Designing a minibinder for a nuclear transport factor 2 family protein

The target is a nuclear transport factor 2 family protein from Macrococcus.

Target sequence: MNTLPHVHLLAAWQNQNLEKISEILYPGMIATFVLPDGTEKRFNYDEIIAVFKERFKQHQEWRFDVIYKTEREDDTIVVIRIFREDENYNLLEASSLAVMTFKTLDDKRYLIRTYIEMGITGTA

Starting binder sequence: MSDAEELFESYLKHLEKALKAYEEEAKKENPDKERLERIRKRFESIYRQFQEAYMYYKRFGDEEEKKKADDYYEKARKIRDEFLELSQ

Every structure and every verdict on binding here is predicted rather than measured.

1. How does H14->L + R42->W compare with the starting binder, the first template for substitutions? It ranks far lower. L14 still touches target Q14 but cannot hydrogen-bond to N15. W42 covers the same target strand as arginine, without the salt bridge to E61 or the bond to the W62 backbone. Lost polar pairing is the likely cost, though neither substitution is tested alone.

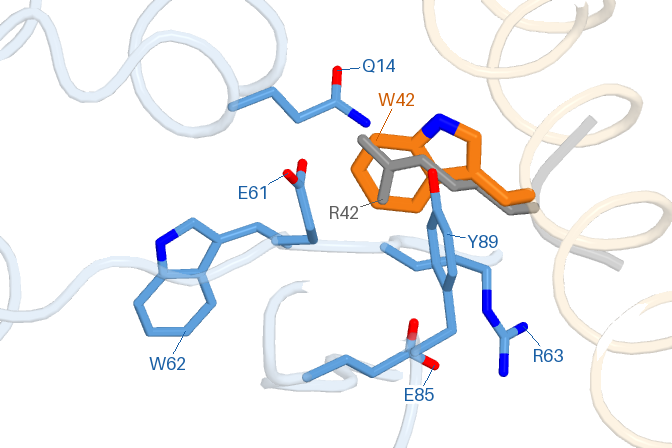
R42->W beside target E61, W62, R63 and Y89, with the old side chain gray, the new one orange and target residues blue. The close-ups each come from a single predicted structure, whose polar contacts are dashed; the description keeps to bonds found in a majority of the models.

2. What does R42->K do? The design ranks higher and becomes the template. On helix 2, lysine keeps arginine's links to target E61, W62, R63 and Y89. Elsewhere some contacts go, while binder K17, K41 and Q49 gain target H59, R63 and Q14, respectively. Perhaps the slimmer cation lets its neighbors settle better, since its own contacts do not explain the gain.

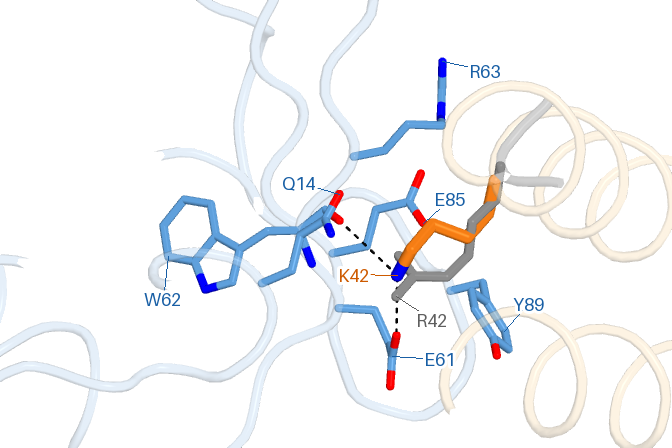
R42->K with target E61, W62, R63 and Y89.

3. Where does L7->Y place the design? Lower than the template. On helix 1, leucine rests against target V7 and H8, whereas tyrosine meets H8 and A11, and binder Y11 also loses target V7. The larger ring may fit less comfortably against this target helix.

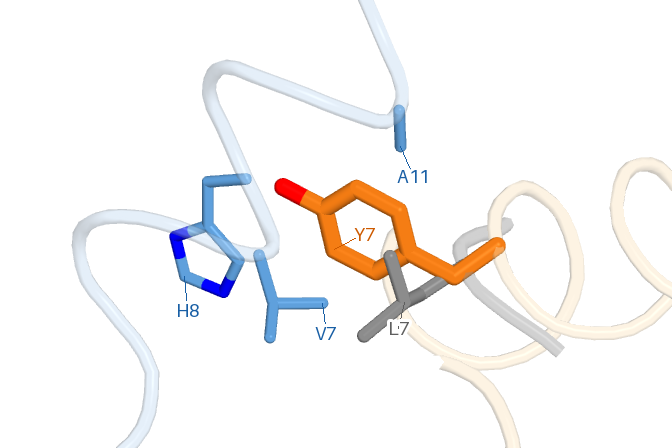
L7->Y with target V7, H8 and A11.

4. How does K41->E + E52->V fare? The pair ranks lower. E41 turns a simple contact with target R63 into a salt bridge. V52 touches target L4 but gives up glutamate's hydrogen bond to H6, salt bridge to K69 and contact with V7. Those losses plausibly outweigh the new charge pairing.

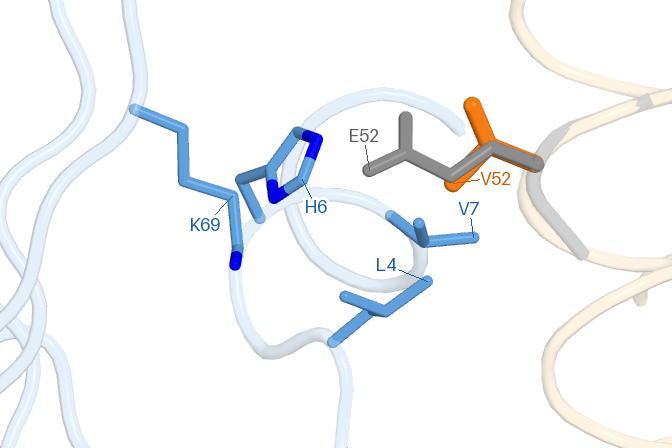
E52->V with target L4, H6, V7 and K69.

5. What comes of S45->W + Y57->L? A lower ranking follows. W45 keeps serine's bond to the target F64 backbone and trades R63 for contacts with L10, Q14 and F64. L57 loses tyrosine's faint touch on target L4 and H8. Binder K17 and Q49 also lose hydrogen bonds, so the added bulk may disturb the surrounding polar contacts.

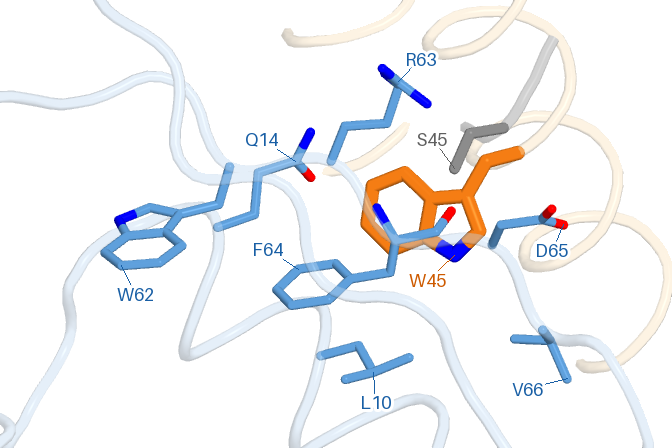
S45->W with target L10, Q14, R63 and F64.

6. What is the effect of S45->A + Y56->H? The design ranks about level, and the template stays. A45 still touches target R63 but has no hydroxyl for the F64 backbone, which binder Q49 now bonds instead. H56 keeps target T3 and L4 and adds a hydrogen bond to T3. Gains and losses may cancel.

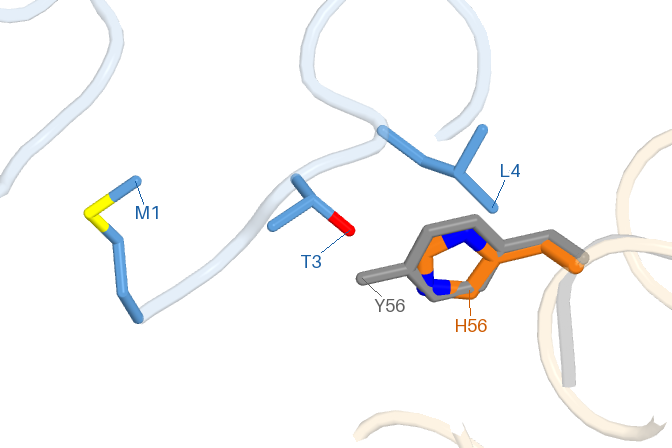
Y56->H with target M1, T3 and L4.

7. How does E52->K turn out? It ranks lower. Lysine only grazes target L4, H6 and V7, losing the bond to H6 and the salt bridge to K69, whose charge it now shares. This single substitution supports the inference from round 4 that the site favors an acidic side chain.

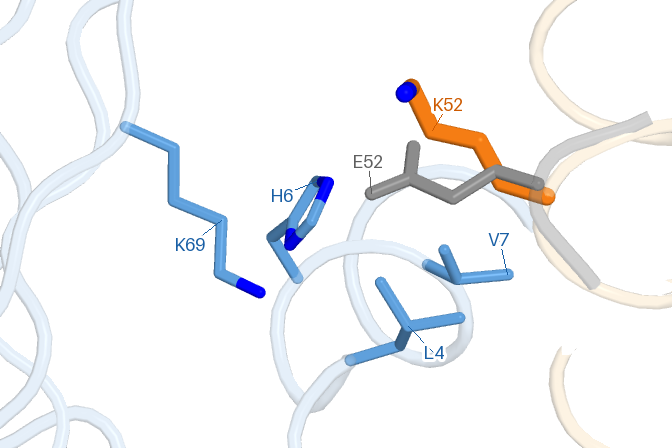
E52->K with target L4, H6, V7 and K69.

8. What happens with Y56->R? The ranking hardly moves, and tyrosine is retained. Arginine loses target T3 but still lies against L4, presumably through the nonpolar part of its chain. On this template, an aromatic ring seems optional here.

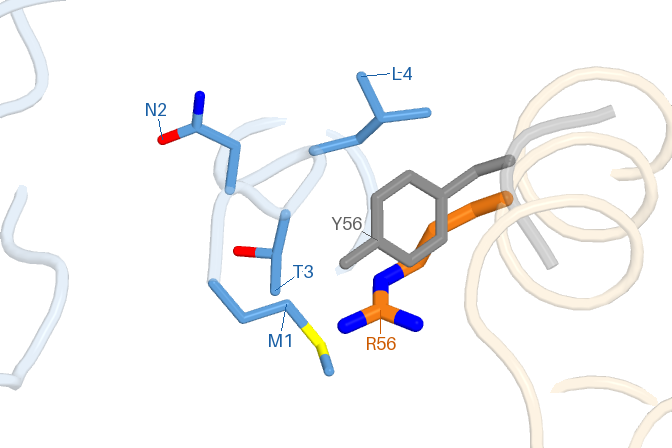
Y56->R with target M1, N2, T3 and L4.

9. Where does L7->H + K42->R land? It ranks far lower. H7 keeps target V7 and H8, adding A11 and a hydrogen bond to H8. R42 keeps lysine's partners and adds a salt bridge to target E85. Meanwhile, binder Y11, K17 and A21 lose contacts. Undoing round 2 probably contributes, but the contacts do not readily explain so large a drop.

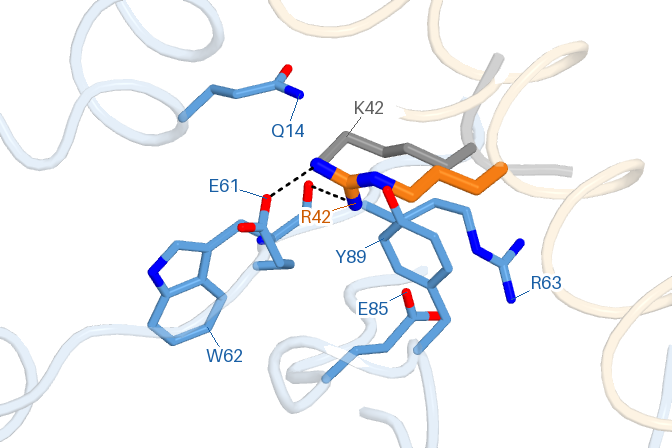
K42->R with target E61, W62, R63, E85 and Y89.

10. What does Y57->E + F60->D do? It ranks about the same and is not carried forward. Binder Y57 only brushes target L4 and H8, and F60 has no lasting partner in this template. Neither acid finds one, so there appears to be little lost or gained.

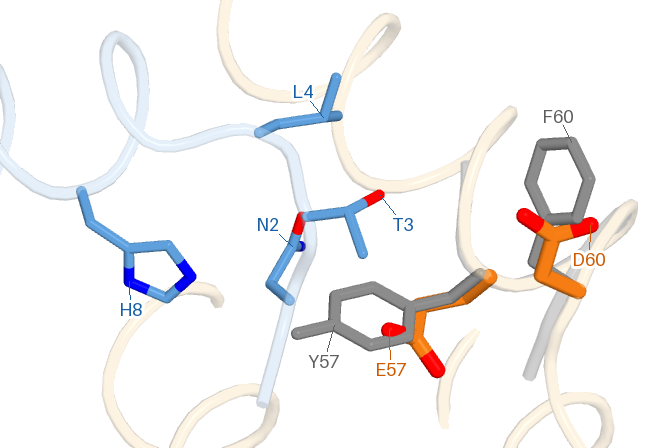
Y57->E + F60->D with target N2, T3, L4 and H8.

11. How does L7->Q + Y56->P compare? This design ranks lower. Q7 exchanges target V7 and H8 for A11, while P56 shifts from target T3 and L4 to N2 and T3. Glutamine offers less nonpolar surface than leucine, and proline tends to distort helices, so either could be responsible.

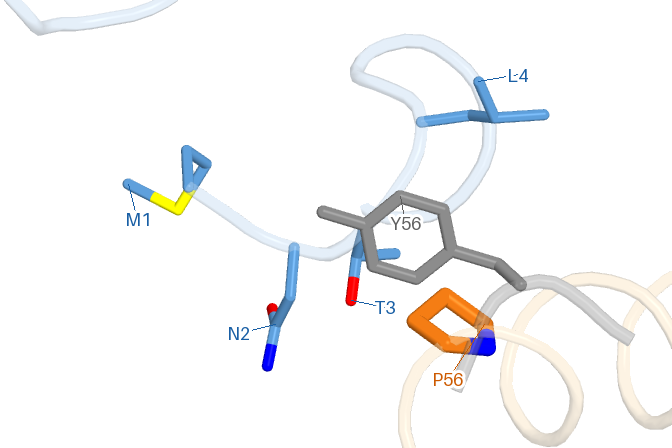
Y56->P with target N2, T3 and L4.

12. What follows from A21->Q? The ranking holds steady, leaving the template unchanged. Glutamine keeps alanine's contact with target Y89 and adds a hydrogen bond to it. Other polar links both form and break across the interface, which may leave no net benefit.

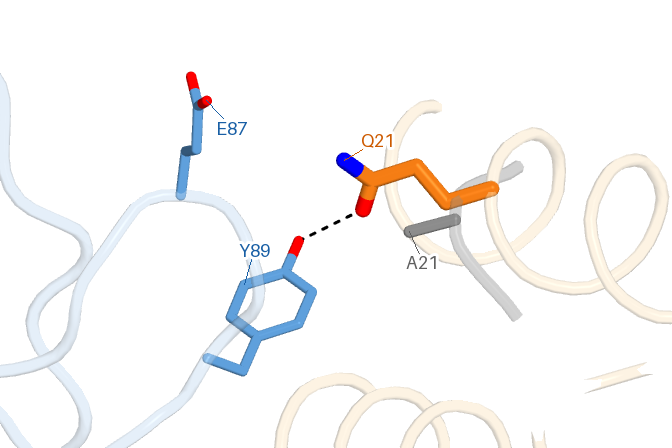
A21->Q with target E87 and Y89.

13. How does Y11->I fare? It roughly ties with the template and is set aside. Tyrosine leans on target V7, which isoleucine scarcely reaches. Either that contact matters little, or new ones from binder R38 and E52 to target N90 and H6 compensate.

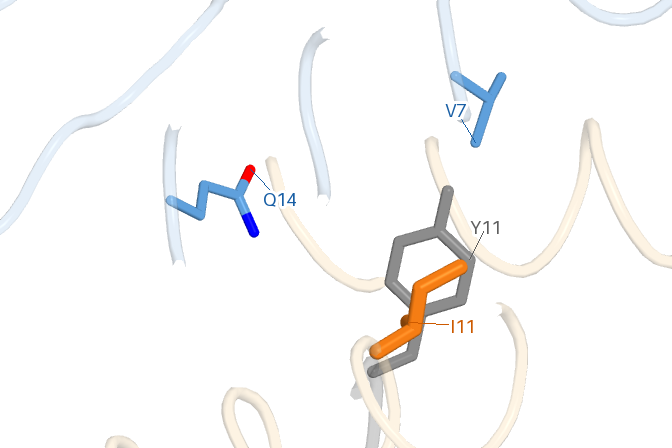
Y11->I with target V7 and Q14.

14. What is the result of H14->R + K17->R? The pair ranks higher and forms the new template. R14 keeps histidine's contacts with target Q14 and N15, adding a bond to the Q14 backbone and a salt bridge to E61. R17 retains the bridge to target E61 and swaps H59 for the E87 backbone. Arginine's reach and multiple hydrogen-bond donors likely suit this polar patch, though the credit cannot be divided. Binder L7 also moves off target V7 and onto A11, so losing V7 need not be costly.

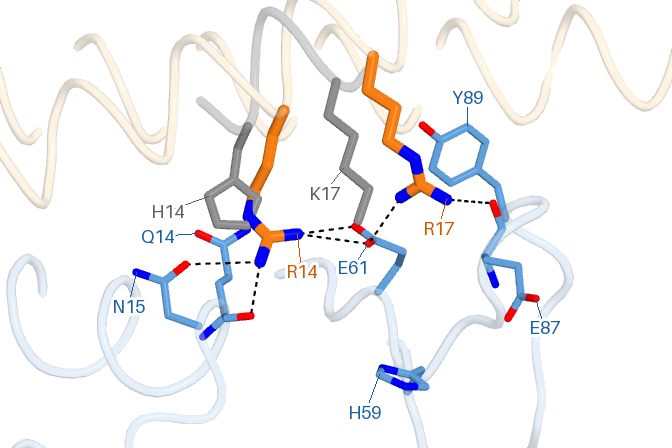
H14->R + K17->R with target Q14, N15, H59, E61 and E87.

15. Where does A21->D + F60->Y place the design? Higher, and both substitutions join the template. Alanine now only skims target Y89, while D21 sits against it and forms a hydrogen bond. Y60 keeps the contact that F60 has by now made with target N2 and adds a bond to the M1 backbone. Securing both target loops may outweigh the salt bridges lost from binder K42 and R48 to target E61 and D65, but neither substitution is isolated.

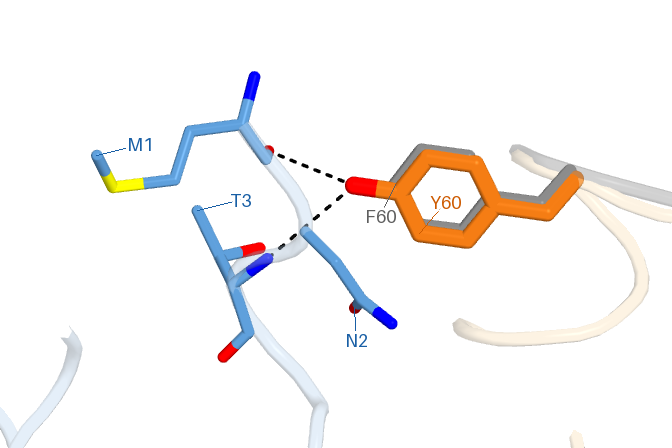
F60->Y with target M1, N2 and T3.

16. What happens with Y56->H + D70->M? The design ranks far lower. Binder Y56 now spans target L4 and H8, but histidine reaches only L4, and binder Y11 loses target A11. Position 70, on helix 3, has no stable target contact before or after. Tyrosine may matter more than it does in round 6, although M70 could also affect the binder's own fold.

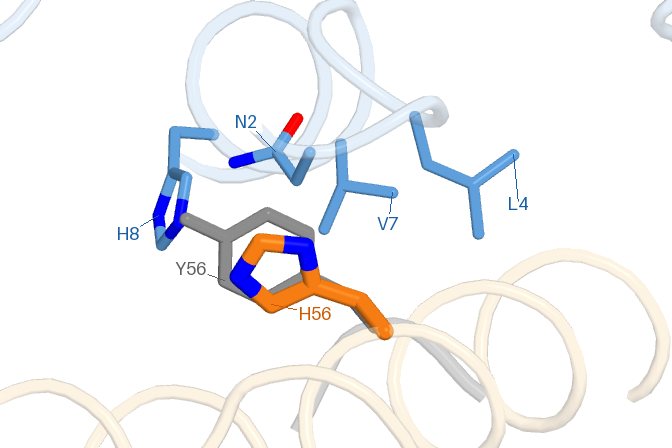
Y56->H with target N2, L4, V7 and H8.

17. How does L7->H + Y56->K turn out? It ranks lower. H7 keeps target A11 and adds H8, while K56 keeps target L4 and H8 and adds V7. However, binder Y11 loses target A11, and binder Y57 loses its hydrogen bond to target H8. The new side chains may gain contacts at their neighbors' expense.

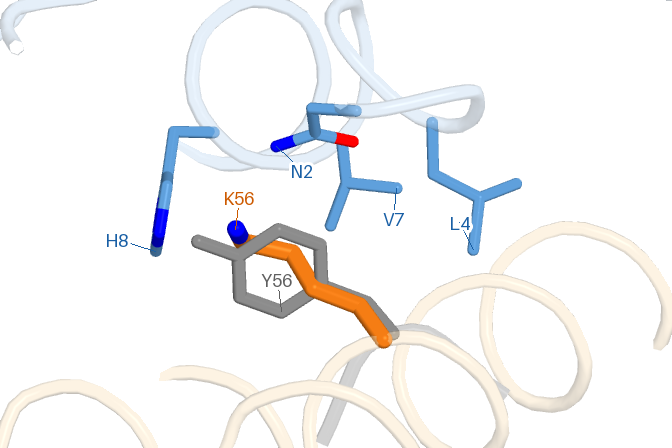
Y56->K with target L4, V7 and H8.

18. What comes of D3->L + Y56->H? The result ranks far lower. Leucine cannot keep aspartate's salt bridge to target K20 and only brushes H8 and K20. H56 again loses target H8, and binder Y11 again loses target A11. The resemblance to round 16 points toward H56 as a liability on this template, though the missing salt bridge may contribute.

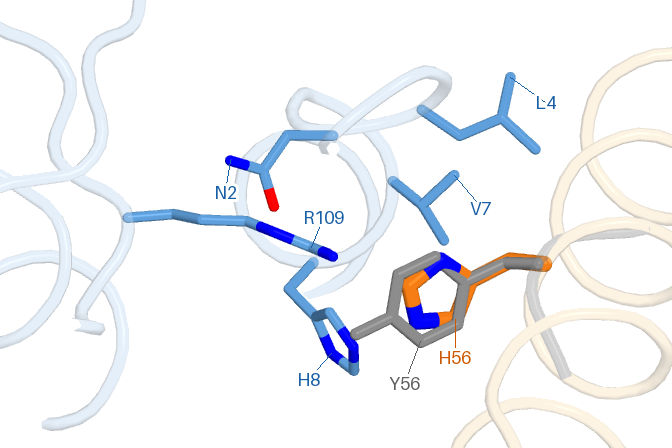
Y56->H with target L4, V7, H8 and R109.

The best design is the template from round 15, which carries H14->R + K17->R + A21->D + R42->K + F60->Y. It ranks far higher than the starting binder, and its interface is predicted with confidence.

Final binder sequence: MSDAEELFESYLKRLERALKDYEEEAKKENPDKERLERIRKKFESIYRQFQEAYMYYKRYGDEEEKKKADDYYEKARKIRDEFLELSQ

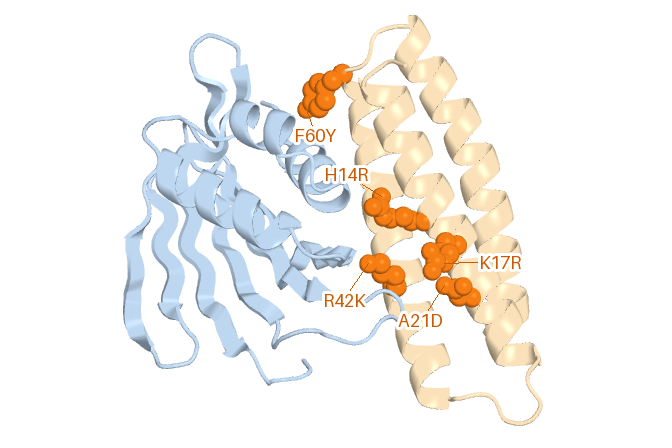
The whole final complex, with the target pale blue, the binder pale orange and side chains that differ from the start as orange spheres.

The predictions favor a largely polar interface carried by two binder helices. On helix 1, they favor arginine at 14, reaching target Q14, N15 and E61, and aspartate at 21, bonding target Y89. Each arrives with a second substitution, and R17 has no steady target contact in the final model. Leucine suits position 7, beside target A11, while binder D3 and E6 pair with target K20 and binder S10 bonds target N15.

On helix 2, the clearest preferences are lysine over arginine at 42, beside target W62, R63, E85 and Y89, and glutamate at 52, beside target H6. Binder R38 and I39 hold the target loop at Y89, and the small S45 bonds target F64 and D65. Tyrosines at 56, 57 and 60 offer rings and hydrogen bonds to the target's N-terminal stretch, from M1 to H8.

The predictions disfavor tyrosine at binder position 7 and lysine at 52. With less certainty, because the substitutions come in pairs, they also disfavor polar residues at 7, nonpolar ones at 14, 42 and 52, tryptophan at 45, proline at 56, and histidine at 56 once tyrosine there reaches target H8. Extra contacts at one position often come with losses at others, so each substitution is best judged across the whole predicted interface.